# Editing a nanobody against an ArsR-type protein

The target is an HTH arsR-type domain-containing protein from Fluviicola sp. RIFCSPHIGHO2_12_FULL_43_24.

Target sequence: MGASKIKVFTASQKSFARVAKAIGHPARVAIIQHLSKENSATNTTLIELTNLSKATVHQHLQELVSAGLIAGTFIGNRHYYRLLPSAFERIENLKRVIGI

Starting nanobody, numbered sequentially rather than by an antibody scheme: QVQLQESGGGLVQAGGSLRLSCTTSGLDVYDYVFSWFRQAPGEEREFVGAISVSWGITDYADSVKGRFTISRDNAKNTFYLQMNSLKTEDTAVYYCAAHPIGDTNTRRRVYYWGQGTQVTVSS

Predicted starting complex, target first:
């Protein structure tokens, strides 16, 4: 079998890695914890929560958006963020994938 | 076709109240953020307030917070702007507007506009 037919990693291993990488920072954990308790939050609230620069928080939010764990949208003059409904299941599924 | 139509504008004394309506058609209200904007003569258009049904969020400009309330009629495709404690500074053409929810990079993208309704607050 040539290299083009070898499947290096399974879909579940790739999905695990994507989610784990996205949550693999204390600031992103704090953001997820806050959003799990509150329906949504503005970027300003999340900057205050983490006590990080606006630019740094923006990078963290983009990591979480890119991983499909949170969604953001503009409502009025503010960017609001919330956990996607699937985020809870995807994070819980991390245990199942690695067998714990 | 998406269409927005405002109604309910008129002349009111300072301290009074007025309710504007925005009737929508051609869209699923859960897929859009609905906003009110206003424009006074010689000024730029100013954000007033917004509602997202799917996010369960309302937001208001600081200048109107506590005086204006956005609501929705669950039985109709209609959004309201209840304006209380009106001031002469609130005199403007008021516009209903909509943009798709979920657009993270377009804080000023408003895709659809109504034609506007005049509100005049006299002293």

Every structure and outcome here is a computed prediction, and none has been measured.

Step 1. G56R puts a long, positive side chain in the binder's CDR2, where glycine makes no lasting target contact. The edit is predicted to be very harmful, leaving no reliable binding pose, so the starting design remains the template, our running best. Glycine may permit a loop shape that this design needs, but the contacts offer no explanation.

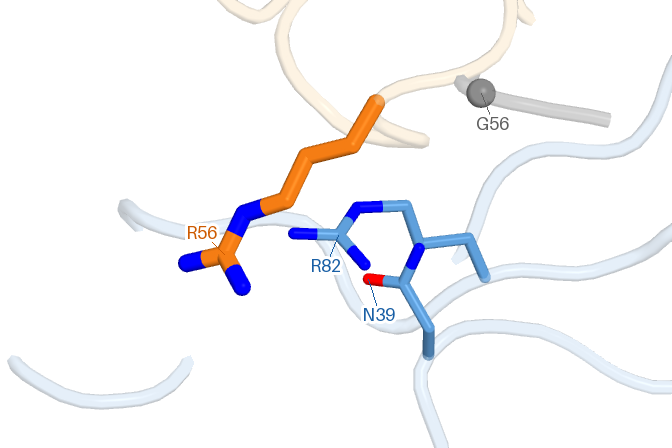
G56R near target N39 and R82, with the old side chain in gray, the new one in orange and target residues in blue. Only one of the repeated predictions is pictured each time, with dashes for its possible hydrogen bonds; the description keeps to bonds found in a majority of the models.

Step 2. A50P+S52K+S54L+I57P rewrites much of CDR2. A50 grazes target I75 and G76, S52 rests on I75, S54 makes a backbone hydrogen bond with R82, and I57 lies against I75 and Y80. Together the edits are predicted to be very harmful, and no convincing complex forms. The prolines could distort the backbone and the larger side chains could crowd the site, but the effects can't be separated.

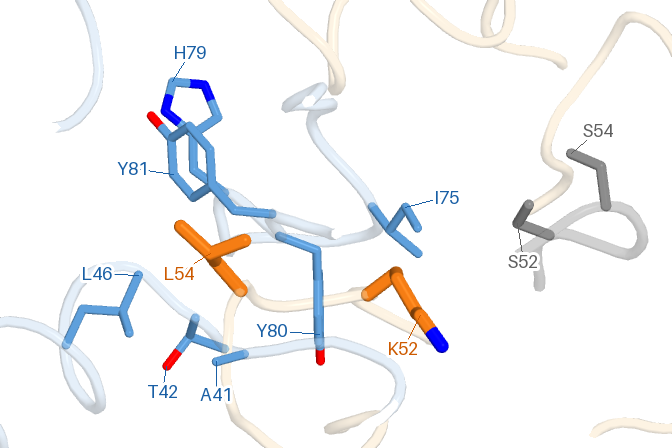
S54L and S52K in superimposed models, with target residues including I75, H79, Y80 and Y81.

Step 3. A50F alone swaps the methyl group that brushes target I75 and G76 for an aromatic ring. It is predicted to be severely harmful. The model cannot place the binder with confidence, perhaps because the space beside I75 is too small for phenylalanine.

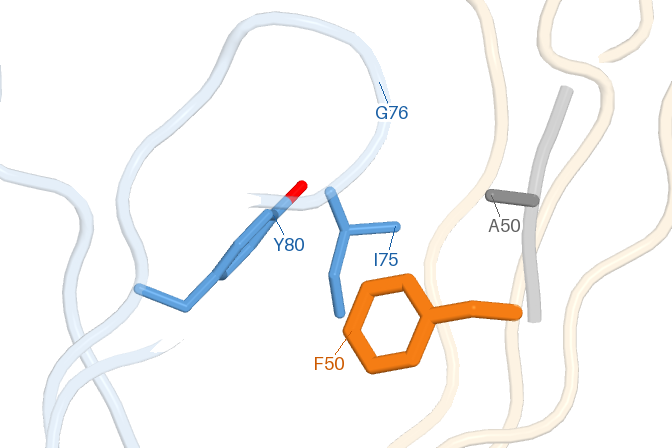
A50F beside target I75, G76 and Y80.

Step 4. I57V trims one carbon from the side chain lying against target I75 and Y80. This is predicted to be helpful, and the variant becomes the template. V57 keeps both contacts, and binder D59 gains a hydrogen bond to Y80, although binder V33, H99 and T104 lose contacts with I75, F74 and H79, respectively. The smaller residue may let CDR2 settle more comfortably against the target's strands.

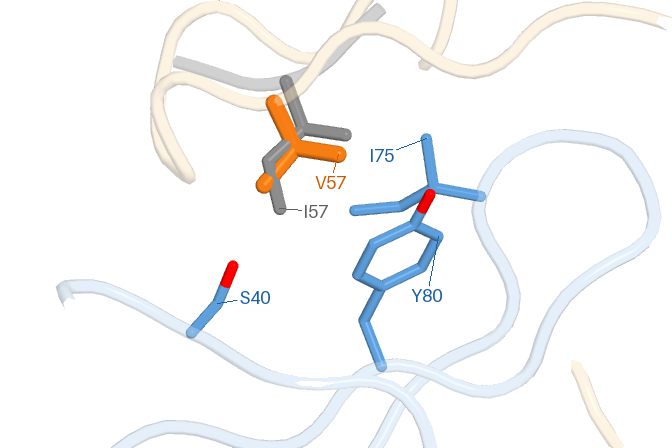
I57V with target S40, I75 and Y80.

Step 5. V33N+G56R+H99E+G102N touches all three CDRs. In the template, V33 only skims target F74 and I75, and the other three have no stable contact. The combination is predicted to be helpful and is carried forward. N33 hydrogen-bonds to the backbone of F74, while R56 lies against target N39 and hydrogen-bonds to it. E99 grazes F74, and N102 grazes G72 and T73. Binder A50 and R109 also settle onto I75 and F74, respectively. The new polar bonds plausibly help, though no edit can take sole credit. G56R failed in step 1, so its effect seems to depend on its surroundings.

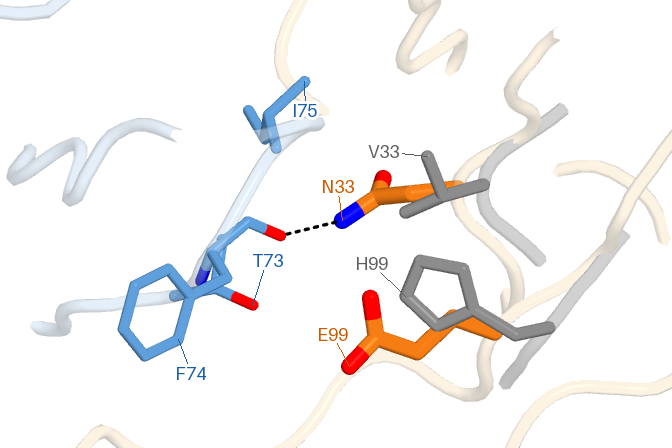
V33N and H99E near target T73, F74 and I75.

Step 6. D103E lengthens an acidic CDR3 side chain that hardly reaches target G72. The edit is predicted to be harmless, with no real gain, and the template stays. E103 now rests on target A71 and forms a salt bridge with R82, while binder I101 picks up T73. The bridge may only repay the cost of stripping water from the charges and holding a flexible side chain still.

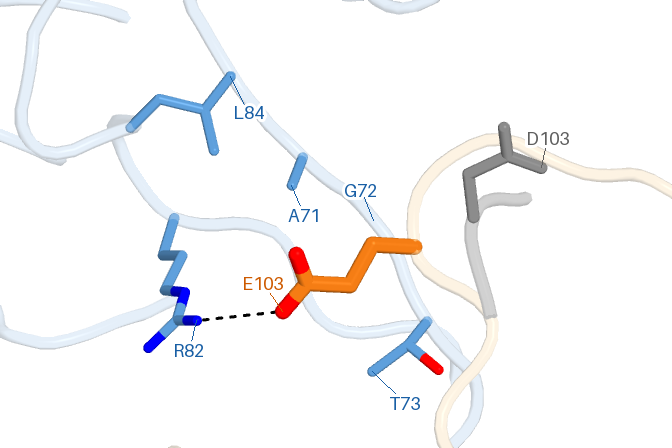
D103E with target A71, G72, T73, R82 and L84.

Step 7. S52Y puts a large ring in place of the small CDR2 serine resting on target I75. The result is predicted to be very harmful. The nanobody docks differently, with Y52 against target R82, L84 and P85. Most likely the ring doesn't fit beside I75, and its new contacts are a poor substitute for the original arrangement.

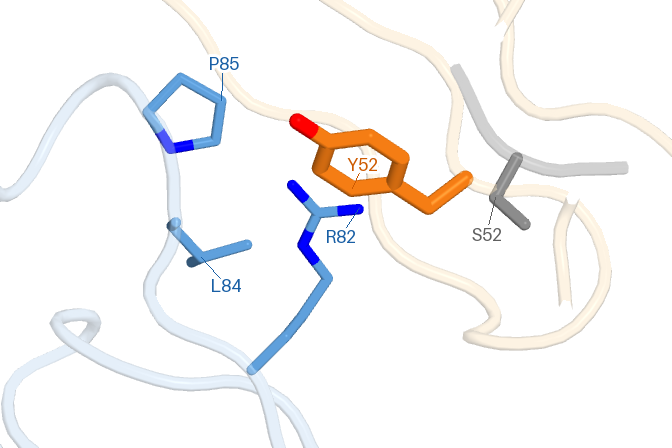
S52Y in superimposed models, with target R82, L84 and P85.

Step 8. D59Y replaces a CDR2 aspartate that lies against target R78, forms a salt bridge with it and hydrogen-bonds to Y80. Tyrosine here is predicted to be highly harmful, and no dependable pose emerges. It is both neutral and much larger, so lost charge pairing and crowding are both plausible causes.

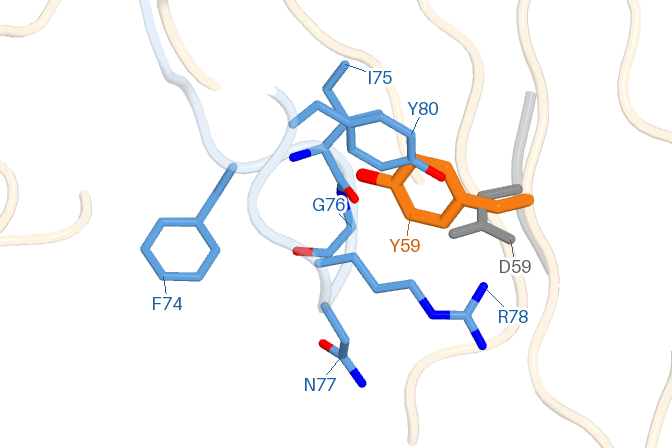
D59Y in superimposed models, with target residues including N77, R78 and Y80.

Step 9. S54G+D103G+T104V alters CDR2 and CDR3. S54 has its backbone hydrogen bond with target R82, D103 grazes G72, and T104 has no persistent partner. The set is predicted to be very harmful, and the binder finds no clear placement. Few side-chain contacts are at stake, so the trouble may be that the added glycines loosen both loops.

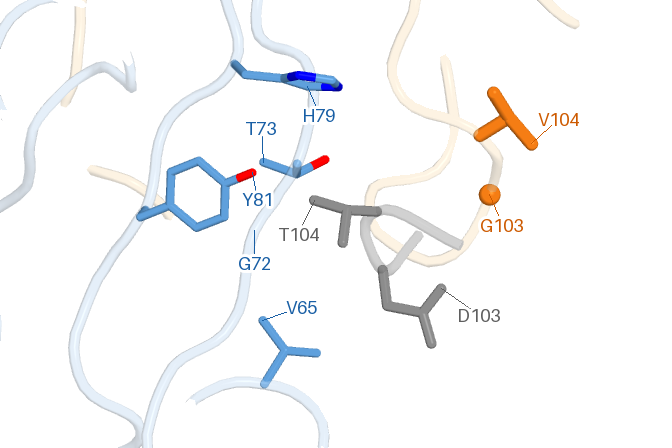
T104V and D103G in superimposed models, with target V65, G72, T73, H79 and Y81.

Step 10. D103E+R107E+V110I stays within CDR3. D103 sits at the edge of target G72, and neither R107 nor V110 holds a target contact in the template. These edits are predicted to be helpful, giving a new template. E103 again reaches A71 and pairs with R82, while E107 and I110 make no steady contact. Since D103E alone changed little, at least one of its companions seems to matter. They might shape the loop, or the added negative charge might suit this positively charged target, but the contacts don't say.

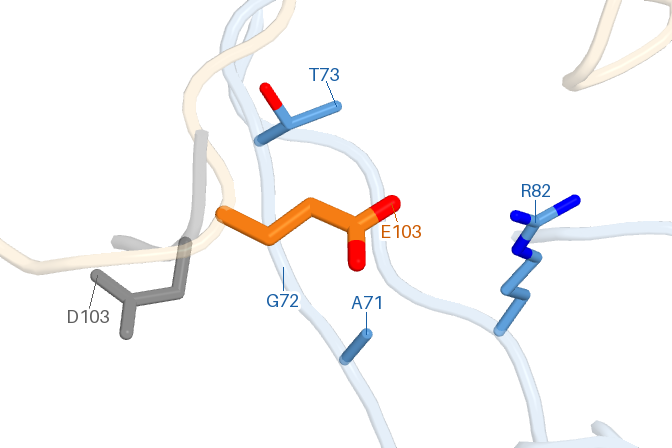
D103E near target A71, G72, T73 and R82.

Step 11. R109Y replaces the CDR3 arginine that lies on target F74 and hydrogen-bonds to the backbone of G76. The swap is predicted to be strongly harmful. Y109 finds no stable contact, the pose shifts, and binder N102 loses the backbone hydrogen bond it has by now formed with target T73. Arginine can lay its long side chain on a ring while donating a hydrogen bond, a combination the stiffer tyrosine apparently can't reproduce here.

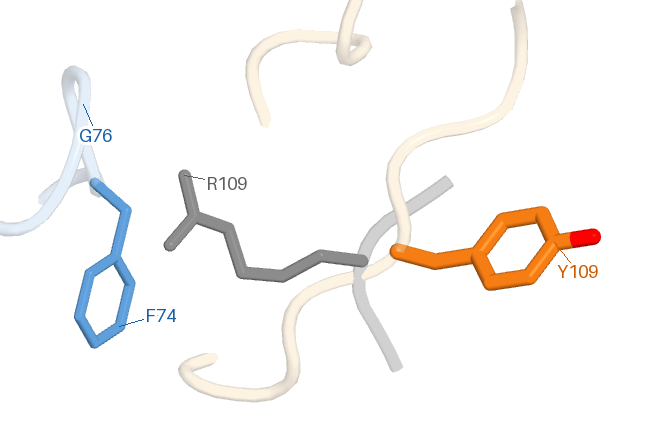
R109Y with target F74 and G76.

Step 12. N33L+D59N+N102P changes three polar contact residues. N33 bonds to the backbone of target F74, D59 engages R78 and Y80, and N102 has its backbone bond with T73. Their joint replacement is predicted to be very harmful, with no trustworthy pose. Leucine's side chain can't hydrogen-bond, asparagine lacks aspartate's charge, and proline restricts the backbone and has no amide hydrogen. Any of these could contribute.

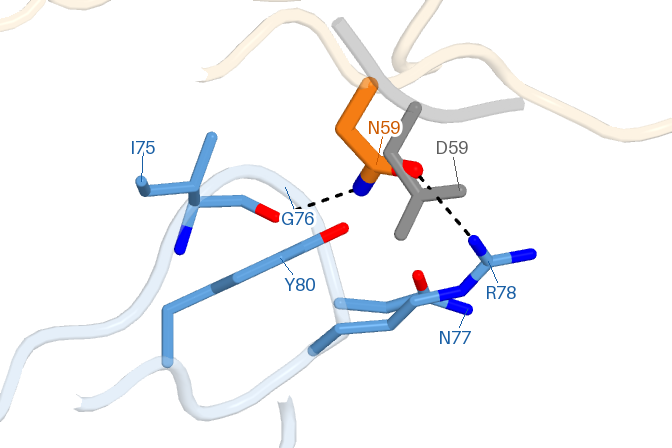
D59N with target I75, G76, N77, R78 and Y80.

Step 13. N33T+R56G+E103D shrinks the residues that bond to target F74, N39 and R82, respectively. This is predicted to be harmful, though less so than the previous step. T33 leans on I75 instead of bonding to F74, G56 only brushes N39, and D103 grazes A71 and G72 without the salt bridge. Shorter residues seem unable to reach these polar partners, but the share of each loss is unknown.

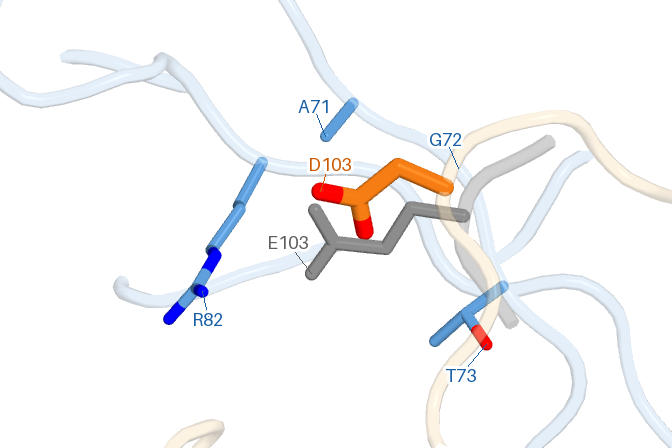
E103D beside target A71, G72, T73 and R82.

Step 14. S52L offers a hydrophobic side chain in place of the serine touching the target's hydrophobic I75. It is predicted to be very harmful. The binder adopts another pose, with L52 against target R82 and P85. Leucine and tyrosine behave alike here, and lysine was part of a failed set, so the limit is probably size.

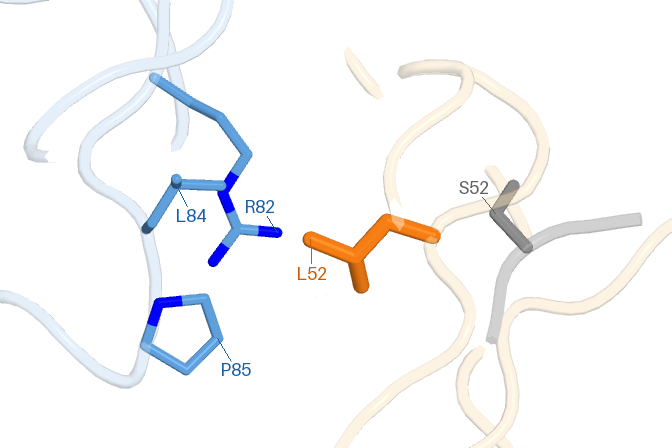
S52L in superimposed models, with target R82, L84 and P85.

Step 15. N33Y+V57I+R109K edits the binder's link to the backbone of target F74, its packing on I75 and Y80, and its hold on F74 and G76. The trio is predicted to be severely harmful, and no credible complex results. Tyrosine adds bulk, isoleucine undoes step 4, and lysine keeps arginine's charge without its flat, hydrogen-bonding tip. The blame can't be assigned to just one.

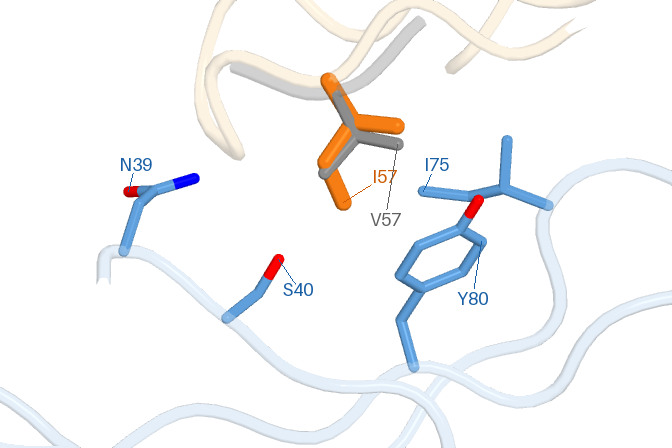
V57I with target N39, S40, I75 and Y80.

Step 16. F34N makes a CDR1 aromatic residue small and polar, at a position with no lasting target contact. The change is predicted to be harmless but no improvement, so the template is unchanged. N34 doesn't engage the target either, which probably explains the tie. This position usually faces a nanobody's core, so folding could still suffer.

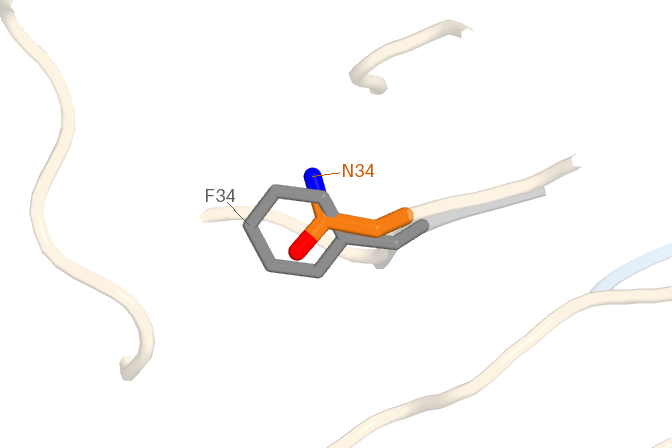
F34N, with no target residue close enough to draw.

Step 17. S54K+W55L+V57L+E103A includes the binder's broadest contact. W55 spreads over target S40, A71, G72, T73, I75, Y80, Y81 and R82, and makes a backbone hydrogen bond with N39. S54 and E103 both engage R82, while V57 touches I75 and Y80. The set is predicted to be very harmful, and the model settles on no reliable pose. Leucine can't cover tryptophan's area, and adding lysine while removing glutamate could repel R82, though neither effect is isolated.

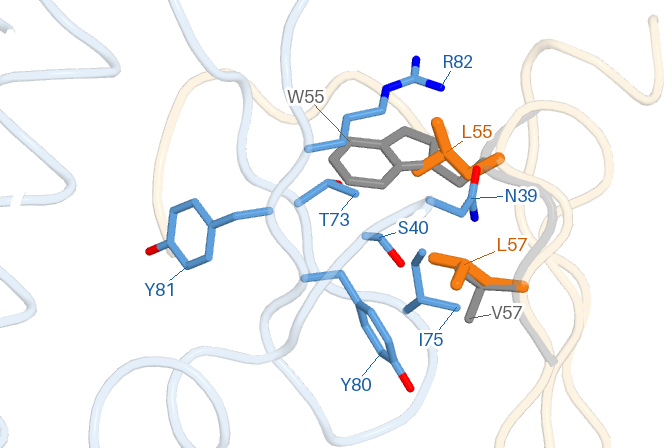
W55L and V57L in superimposed models, with target residues including T73, I75, Y80, Y81 and R82.

Step 18. N33D keeps the shape of the residue bonded to the backbone of target F74 but makes it an acid. Even this small edit is predicted to be very harmful. D33 merely grazes F74 and I75, and a new hydrogen bond from binder N105 to target H79 doesn't compensate. Asparagine's side chain can donate a hydrogen bond and aspartate's normally can't, so the likely cost is a lost bond plus a charge beside hydrophobic residues.

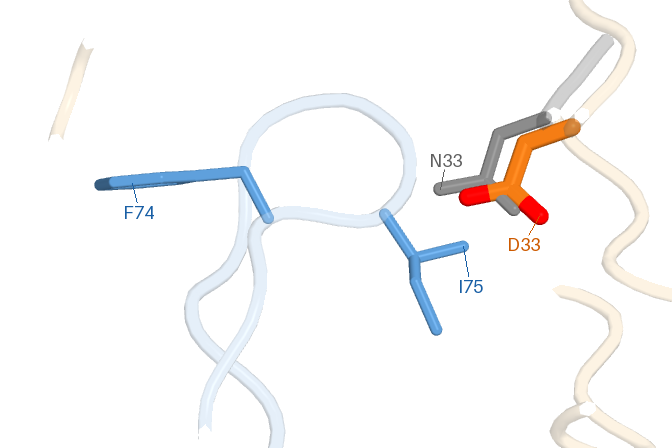
N33D next to target F74 and I75.

Step 19. R109N puts a short, neutral polar residue where arginine reaches target F74 and G76. The outcome is predicted to be strongly harmful. N109 holds no contact and the pose shifts. Binder R56 loses its packing and backbone bond with N39, and N102 loses its bond with T73. As in step 11, the effects spread, suggesting that R109 helps keep the whole nanobody in position.

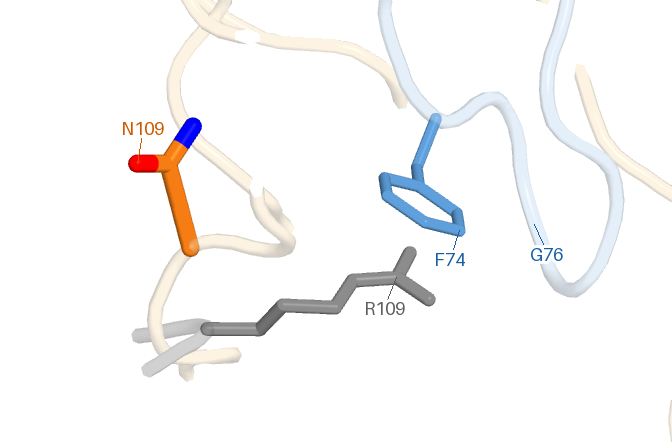
R109N with target F74 and G76.

The best design overall comes from step 10 and carries V33N+G56R+I57V+H99E+G102N+D103E+R107E+V110I. It has a confidently modelled interface and is predicted to bind far better than the start.

Final sequence: QVQLQESGGGLVQAGGSLRLSCTTSGLDVYDYNFSWFRQAPGEEREFVGAISVSWRVTDYADSVKGRFTISRDNAKNTFYLQMNSLKTEDTAVYYCAAEPINETNTERRIYYWGQGTQVTVSS

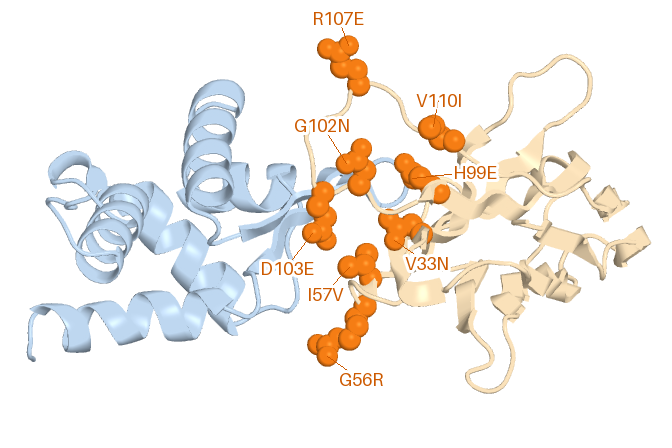
The final complex, with the target in pale blue, the binder in pale orange and side chains that differ from the start as orange spheres.

The predictions favor a binder that fits closely over the target's strands around I75 and Y80. Binder W55 supplies a broad aromatic surface, though it is never edited alone, and framework F47 covers target G76 and N77. Around I75 they favor small side chains: alanine at binder position 50, serine at 52, and valine over isoleucine at 57.

Around that patch, the favored design meets the target's backbone with hydrogen bonds. It has a neutral amide at binder position 33 for F74, and an arginine at 109 that lies on F74 and bonds to G76. Binder S54, R56 and N102 add bonds to target R82, N39 and T73, although arginine at 56 succeeds only alongside other edits. Acids face the target's arginines, with D59 at R78 and E103 at R82, the latter bringing no clear gain by itself.

The predictions argue against bulk at binder positions 50 and 52, an acid at 33, tyrosine at 59, and tyrosine or asparagine at 109. New prolines in the contact loops, and the added glycines, also appear only in unfavorable combinations, which makes them suspects rather than established causes.